Fitting a nanobody to an ABM domain

The surface this nanobody covers is mostly one helix, which presents histidines, an arginine, a proline and a glutamate, with a phenylalanine and an acidic loop nearby. It belongs to an ABM domain-containing protein from Alphaproteobacteria.

Target sequence: MIARIWRAAAARDKAALYQHHFATRVVPHLEAIDGFSGASLLRREVEGGTEVLALTLWQGLDSIRAFTGPDPDKAVVDPEAQAMLTAFDATAANYEVVVDIRQNVRGAVAAPQVERST

Starting nanobody: QLQLVESGGGLVQPGGSLRLSCEASGFTASDYVNYWYRQAPGKQRELVAFITTKGTIWYADSVKGRFTISRDNAKNTVYLQMNSLRPEDTAIYYCVTSIYVGGKYEEYWGKGTPVTVSS

Modelled complex:
Amino acid sequence: MIARIWRAAAARDKAALYQHHFATRVVPHLEAIDGFSGASLLRREVEGGTEVLALTLWQGLDSIRAFTGPDPDKAVVDPEAQAMLTAFDATAANYEVVVDIRQNVRGAVAAPQVERST
Amino acid sequence: QLQLVESGGGLVQPGGSLRLSCEASGFTASDYVNYWYRQAPGKQRELVAFITTKGTIWYADSVKGRFTISRDNAKNTVYLQMNSLRPEDTAIYYCVTSIYVGGKYEEYWGKGTPVTVSS
């Protein structure tokens, strides 16, 4: 399983617009791709605005290439998203998930099907 | 060519119900998102709900608990069940199918079906 991490920044008053865009435009289309396993959008306040970090989970690099094309390290940033951001990385980092421990929470979206013994 | 036809709009009293339908024809894509948008007179268009091919559903806060989106894959039809209707739900409702191809969204819009909630 691969965790894909992409970083961007928004003005403080635009971060909510980008959050809405991610949830309603980006994620629904990612869900249509075989091997997509989940998404989280992380945020924190920094000097000069809001930093956002998109964390997406994938079964493998081939699934990511269905999203990115041949280069899995290339960021995919649609023009609407670019209008909401003050900066964004041109690339995303792809990490092998080597430890994966999550607790189920009431009302959570289903997690990837990775079984772990205690 | 993908075509979307909405139906089921009309005039209804507050507290009433309507079921909108959106039938797709000429459609062959396997990976897409179905949206319902609405636009009231003099207002910007707003997203109401979506459903994905994997069954993920989202609702705007203004309709959550009152509206239900669903899809019948055999009929290529998306539904919006609208219960407990309020005057502020008055709008033209649009069915949209969105396909992500080649790094961009291709959107196909229906012509809209008007809904009026008035006593």
């Amino acid at each position: 399983m691969i965790a894909r991490i992409w970083r961007a920044a928004a003005a403080r008053d635009k971060a909510a617009l980008y959050q809405h865009h991610f949830a309603t435009r980006v994620v629904p289309h990612l869900e249509a791709i075989d091997g997509f396993s989940g998404a989280s959008l992380l945020r924190r306040e920094v000097e000069g605005g809001t930093e956002v970090l998109a964390l997406t989970l994938w079964q493998g690099l081939d699934s990511i290439r269905a999203f990115t094309g041949p280069d899995p390290d290339k960021a995919v940033v649609d023009p609407e998203a670019q209008a909401m951001l003050t900066a964004f990385d041109a690339t995303a980092a792809n990490y092998e998930v080597v430890v994966d421990i999550r607790q189920n929470v009431r009302g959570a979206v289903a997690a990837p099907q990775v079984e772990r013994s205690t | 060519q993908l075509q979307l036809v909405e139906s089921g709009g009309g005039l209804v009293q507050p507290g009433g119900s309507l079921r909108l339908s959106c039938e797709a024809s000429g459609f062959t894509a396997s990976d897409y998102v179905n949206y319902w948008y609405r636009q009231a007179p003099g207002k910007q268009r707003e997203l109401v709900a979506f459903i994905t091919t994997k069954g993920t559903i989202w609702y705007a806060d203004s309709v959550k608990g009152r509206f239900t989106i669903s899809r019948d894959n055999a009929k290529n039809t998306v539904y919006l069940q609208m219960n407990s209707l309020r005057p502020e739900d008055t709008a033209i409702y649009y069915c949209v199918t969105s396909i992500y191809v080649g790094g961009k969204y291709e959107e196909y819009w229906g012509k809209g079906t008007p809904v009026t909630v008035s006593s």

Every structure and outcome here is a computed prediction, not a laboratory measurement. Each variant is compared with the baseline, the best design so far. Numbering is sequential along each chain. Substituted residues are the nanobody's, and the residues they touch are the target's.

Tyr105, in CDR3, rests against the target's Arg25, His29 and Asp78. Does Tyr105 to Val weaken or strengthen binding? It weakens predicted binding. Valine keeps only His29 and the nanobody shifts, suggesting that this position needs a longer reach.

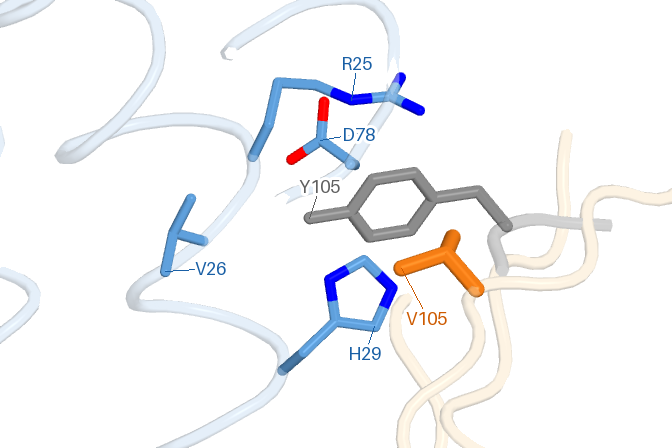
Tyr105 to Val, with the old side chain gray, the new one orange, and target Arg25, Val26, His29 and Asp78 blue. The close-ups each come from a single predicted structure, whose polar contacts are dashed; only those that persist from model to model count as bonds in the text.

Ser98 hydrogen-bonds to His29, while Tyr100 touches His29 and Phe67. Is Ser98 to Asp with Tyr100 to Gln likely to gain or lose affinity? A large loss is predicted, and no reliable complex forms. Added polarity may suit this patch poorly, though either substitution could be responsible.

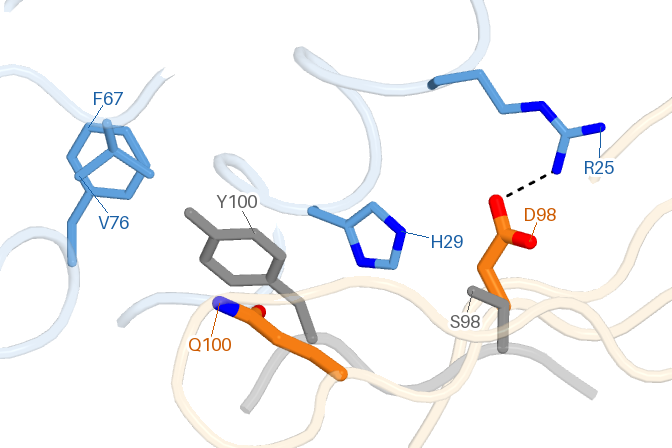
Ser98 to Asp and Tyr100 to Gln, near target His29 and Phe67.

In CDR2, Thr52 touches Pro28, and Lys54 lies against Glu31 and Ala32 while pairing with Asp34. Does Thr52 to Asp with Lys54 to Asp make binding tighter, looser or the same? Far looser, by prediction, with no dependable placement. The new carboxylates may be repelled by the target's acids.

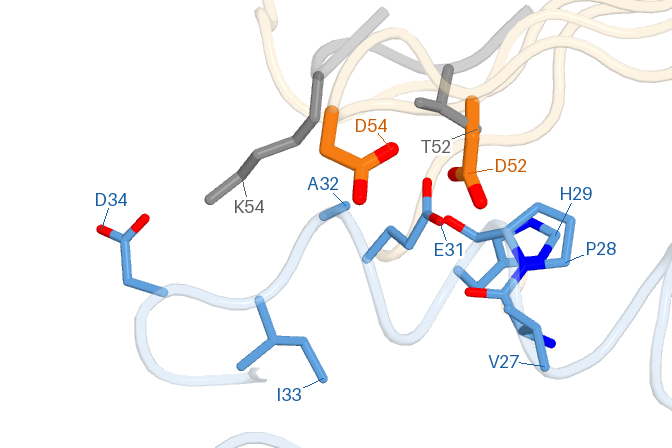
Thr52 to Asp and Lys54 to Asp, overlaid on the earlier pose beside target Pro28, Glu31 and Asp34.

Phe50 covers Thr24 and Pro28, and Tyr100 meets His29 and Phe67. Is binding worse or better with Phe50 to Tyr and Tyr100 to Leu? Predicted binding is better, and this becomes the baseline. Tyr50 keeps Pro28, Leu100 keeps both partners, and the nanobody's Gly103 gains a backbone hydrogen bond to target Phe67. Leucine may let CDR3 settle closer, but its effect is not isolated.

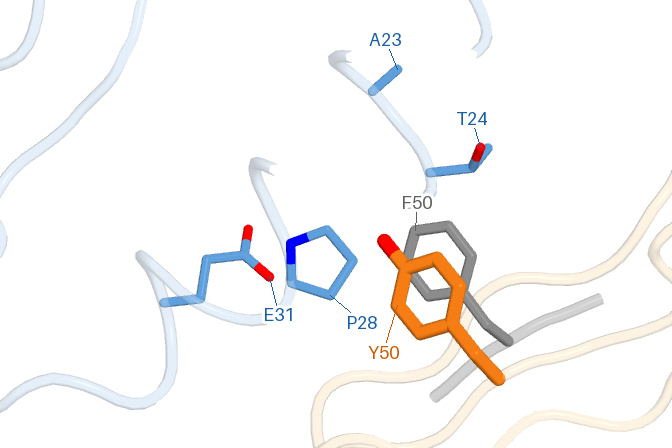
Phe50 to Tyr, near target Thr24 and Pro28.

Thr52 still sits against Pro28. How does Thr52 to Arg alter the interaction? The modelled interaction is greatly diminished, leaving no trustworthy arrangement. With variants of both charges faring badly, this spot probably prefers something small and neutral.

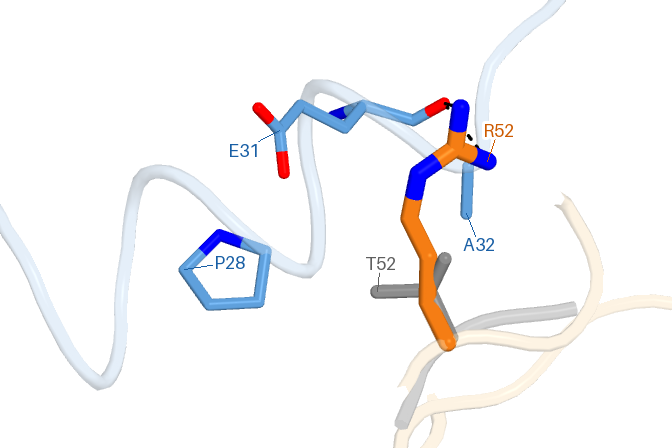
Thr52 to Arg, near target Pro28, Glu31 and Ala32.

Gly102 grazes Phe67, Thr68 and Gly69, while Glu107 forms a salt bridge with Arg25. Do Gly102 to Ser and Glu107 to Arg leave binding better or worse than the baseline? Much worse in the prediction, which finds no convincing complex. Setting arginine against arginine is the likely problem, although serine could contribute.

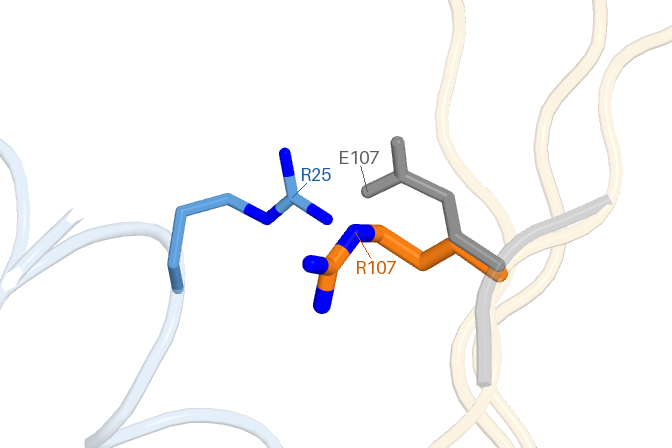
Glu107 to Arg, overlaid on the earlier pose beside target Arg25.

Ser98 bonds to His29, and Tyr105 now touches His29, Val76 and Asp78. Does Ser98 to Tyr with Tyr105 to Gln weaken or strengthen binding? It sharply weakens predicted binding, and the placement becomes uncertain. Crowding at 98 or losing the ring at 105 could each disturb the fit around target His29.

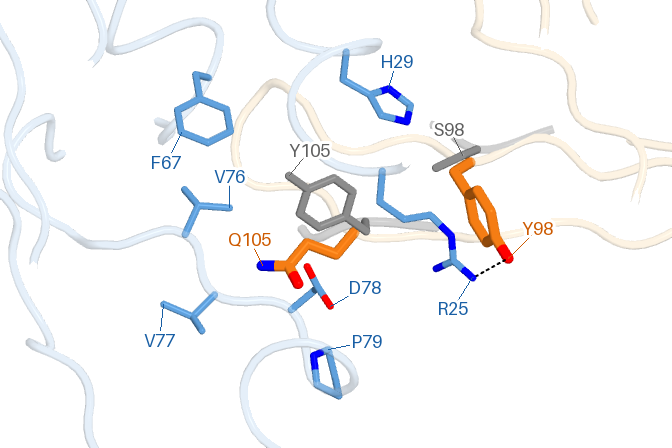
Ser98 to Tyr and Tyr105 to Gln, near target His29, Val76 and Asp78.

Gly103 shares a backbone hydrogen bond with Phe67. Is Gly103 to Lys likely to gain or lose affinity? Neither: predicted affinity roughly holds, and the baseline keeps glycine. Lysine only brushes the target from Ala75 to Pro79, and new hydrogen bonds from CDR2 may offset those lost.

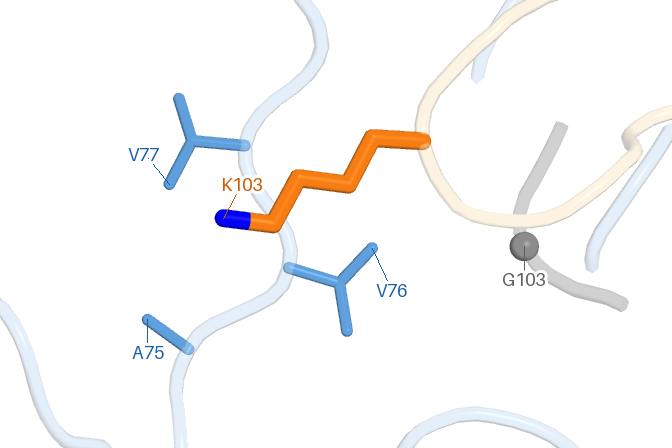
Gly103 to Lys, with the old nanobody overlaid on the new pose near target Ala75, Val76 and Val77.

Lys54 touches Ala32 and pairs with Asp34, while Gly103 bonds to Phe67. Is binding tighter, looser or the same with Lys54 to Tyr and Gly103 to Trp? It is predicted to be much looser, without a credible bound arrangement. Either ring might be hard to accommodate.

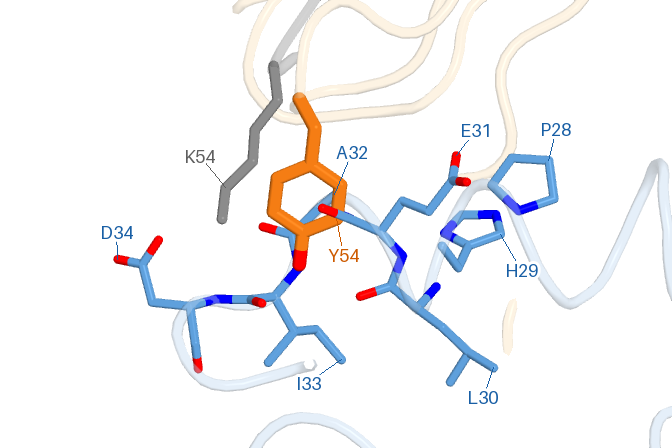
Lys54 to Tyr, overlaid on the earlier pose near target Glu31, Ala32 and Asp34.

Tyr35, in CDR1, hydrogen-bonds to Arg25 and the Thr24 backbone, while Tyr105 touches His29, Val76 and Asp78. Is binding worse or better with Tyr35 to Asn and Tyr105 to Phe? Worse, as modelled. Phe105 spreads across Arg25, Val26, His29 and Asp78, but Asn35 makes no lasting contact, so its short reach is the likelier cause.

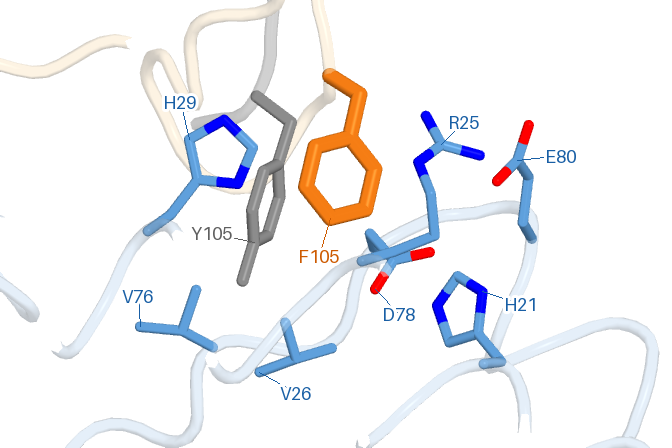
Tyr105 to Phe, near target Arg25, Val26, His29 and Asp78.

How does Lys54 to Tyr alone, replacing the contact with Ala32 and the salt bridge to Asp34, alter the interaction? The predicted interaction is severely diminished, with no settled placement. Tyrosine is enough to cause a large loss, perhaps because this edge prefers a flexible, positive side chain.

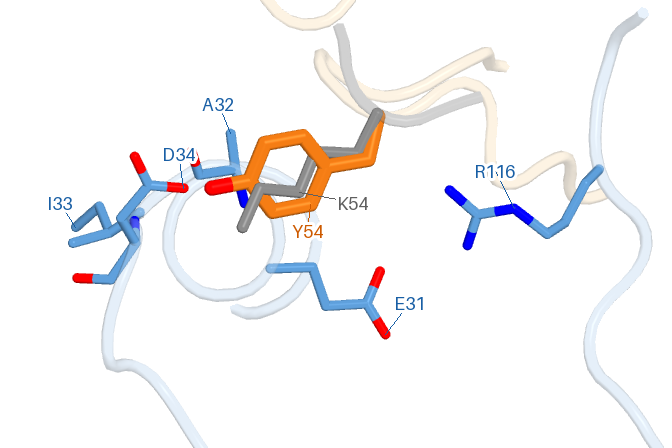
Lys54 to Tyr, overlaid on the earlier pose near target Ala32, Asp34 and Arg116.

Ile99 only skims His29. Does Ile99 to Arg leave binding better or worse than the baseline? Better, by prediction, and Arg99 is carried forward. Arginine also just skims His29, so its own contacts do not explain the gain. Elsewhere, the nanobody's Tyr35 reaches His29, Tyr50 bonds to the Ala23 backbone and Thr53 meets Ala32, while Lys54 loses its salt bridge.

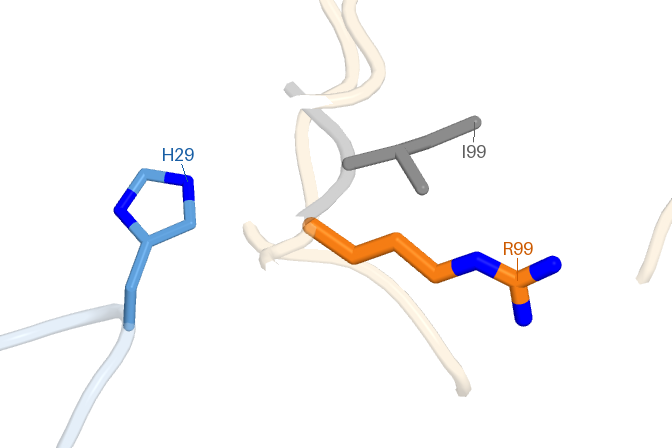
Ile99 to Arg, near target His29.

Tyr105 now lies against His29 and Asp78, and Glu107 pairs with Arg25. Does Tyr105 to Phe with Glu107 to Asp weaken or strengthen binding? It strengthens predicted binding, and both join the baseline. The nanobody shifts, Phe105 adds Arg25 and Val26, and Asp107 keeps the salt bridge. The shorter acid may allow a closer fit, though neither substitution can claim sole credit.

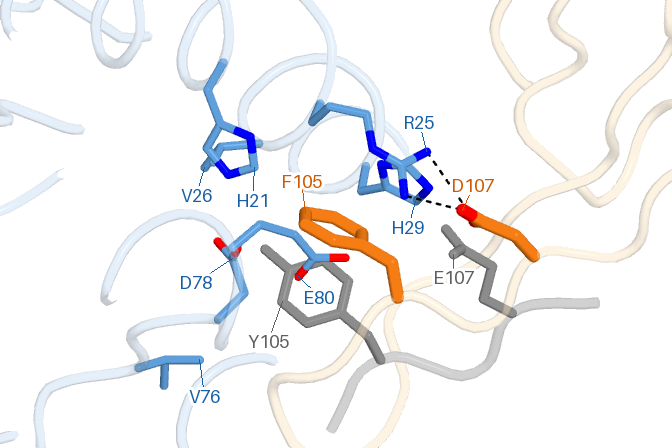
Tyr105 to Phe and Glu107 to Asp, near target Arg25, Val26, His29 and Asp78.

Thr53 touches Ala32, and Phe105 nestles among Arg25, Val26, His29 and Asp78. Is Thr53 to Arg with Phe105 to Arg likely to gain or lose affinity? A large loss is expected. In a shifted pose, Arg53 keeps Ala32, while Arg105 forms salt bridges with Asp78 and Glu80. It also gives up Val26 and His29 and sits near the positive Arg25, which probably outweighs those bridges.

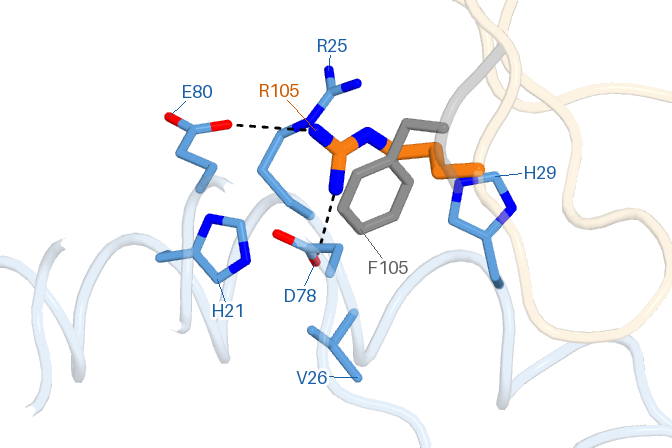
Phe105 to Arg, near target Arg25, Asp78 and Glu80.

Beside Thr53 and its partner Ala32, Lys54 now bonds to the Glu31 backbone. Is binding tighter, looser or the same with Thr53 to Asp and Lys54 to Tyr? Far looser in the prediction. Asp53 loses steady contact, while Tyr54 lies along Ala32, Ile33 and Asp34, hydrogen-bonding to the last. Those contacts look helpful and do not explain the loss, but tyrosine has already fared badly here alone.

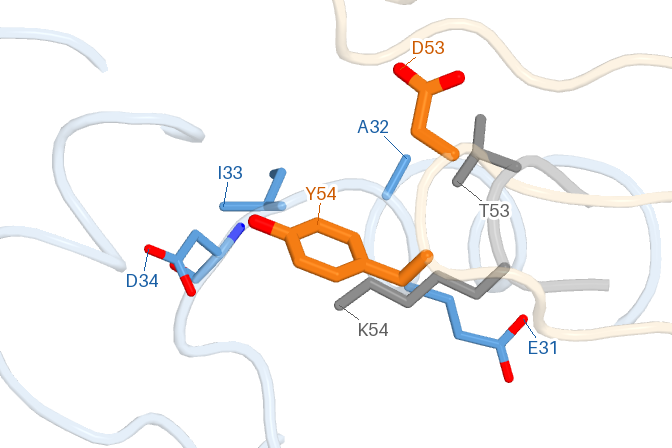
Thr53 to Asp and Lys54 to Tyr, near target Glu31, Ala32, Ile33 and Asp34.

With Phe105 spanning Arg25, Val26, His29 and Asp78, is binding worse or better after Phe105 to Leu? Computed binding is worse. Leucine keeps all but Val26, suggesting that a flat ring fills this site better than a branched hydrocarbon.

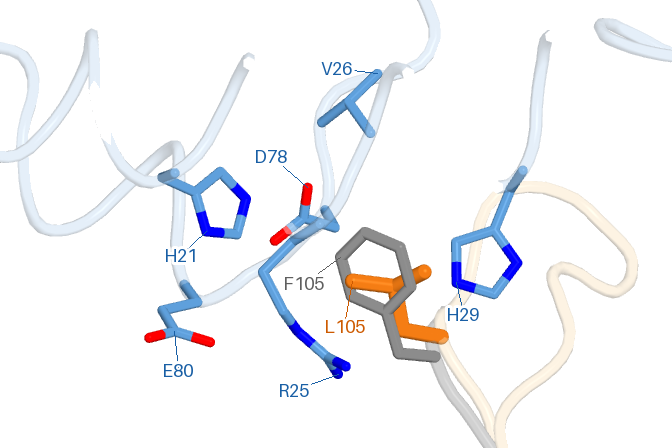
Phe105 to Leu, near target Arg25, Val26, His29 and Asp78.

Tyr50 covers Thr24 and Pro28 and bonds to the Ala23 backbone, and Phe105 has the same partners as before. How do Tyr50 to Phe and Phe105 to Tyr alter the interaction? They leave the predicted interaction about equal, and the baseline stands. Phe50 loses the hydrogen bond, while Tyr105 gains one to Asp78 and drops Val26. Either both hydroxyls matter little or their effects cancel.

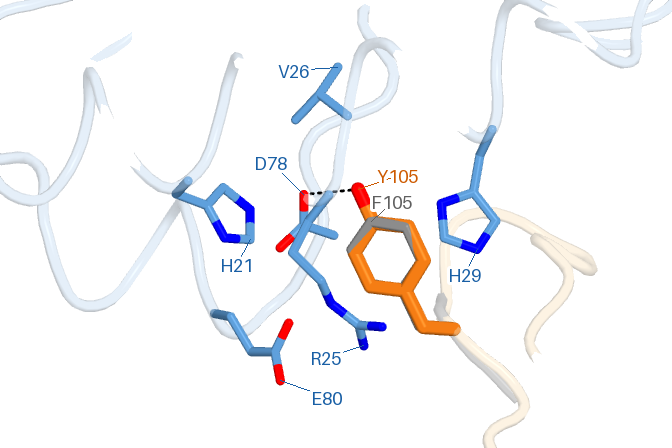
Phe105 to Tyr, near target Arg25, His29 and Asp78.

Tyr35 bonds to the Thr24 backbone and touches His29, whereas Gly55 has no regular partner. Do Tyr35 to Phe and Gly55 to Ala leave binding better or worse than the baseline? Much worse, as modelled. Phe35 only grazes Thr24 and Arg25, Ala55 finds no partner, and the nanobody's Thr52 and Thr56 lose their bonds to Glu31. The missing hydroxyl, a strained CDR2 turn or both could be responsible.

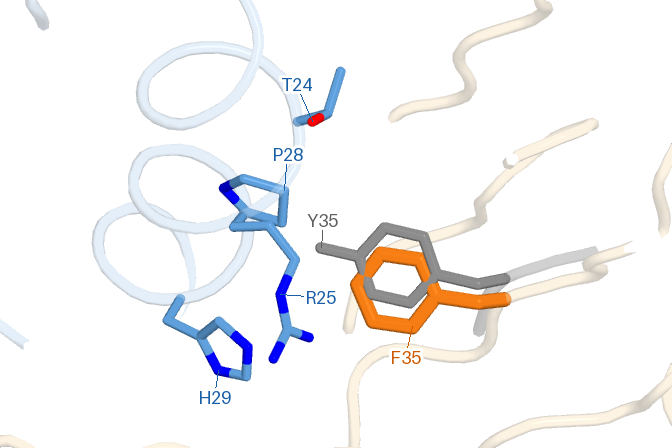
Tyr35 to Phe, near target Thr24, Arg25 and His29.

The best design carries Phe50 to Tyr, Ile99 to Arg, Tyr100 to Leu, Tyr105 to Phe and Glu107 to Asp. Its interface is confidently modelled, and its predicted binding is far better than the start's.

Final nanobody: QLQLVESGGGLVQPGGSLRLSCEASGFTASDYVNYWYRQAPGKQRELVAYITTKGTIWYADSVKGRFTISRDNAKNTVYLQMNSLRPEDTAIYYCVTSRLVGGKFEDYWGKGTPVTVSS

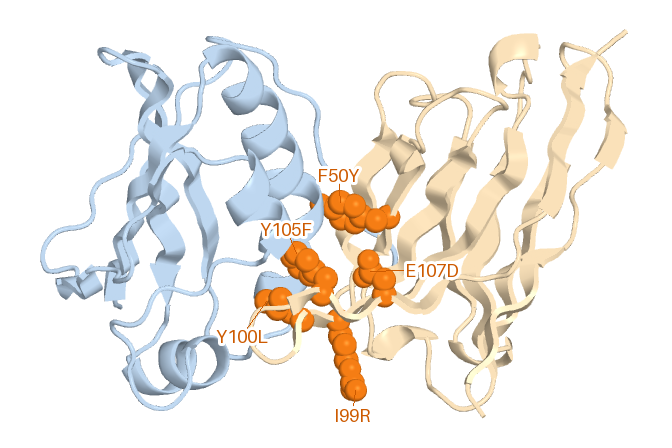
The final complex, with the target pale blue, the nanobody pale orange and the substituted side chains as orange spheres.

For this target, the predictions favor a CDR3 that surrounds the target's Arg25 and His29: an aromatic ring at 105, an acid at 107, a small hydrogen-bonding residue at 98 and a hydrophobic one at 100. Arginine at 99 helps, apparently indirectly. Along the helix, they favor Tyr35 bonding to the target's Thr24 backbone, an aromatic at 50, a small neutral residue at 52 and lysine at 54.

They disfavor non-aromatic residues at 105, arginine at 52 and tyrosine at 54. Paired substitutions also argue, less directly, against acids at 52 to 54, a positive charge at 107 and replacing Tyr35.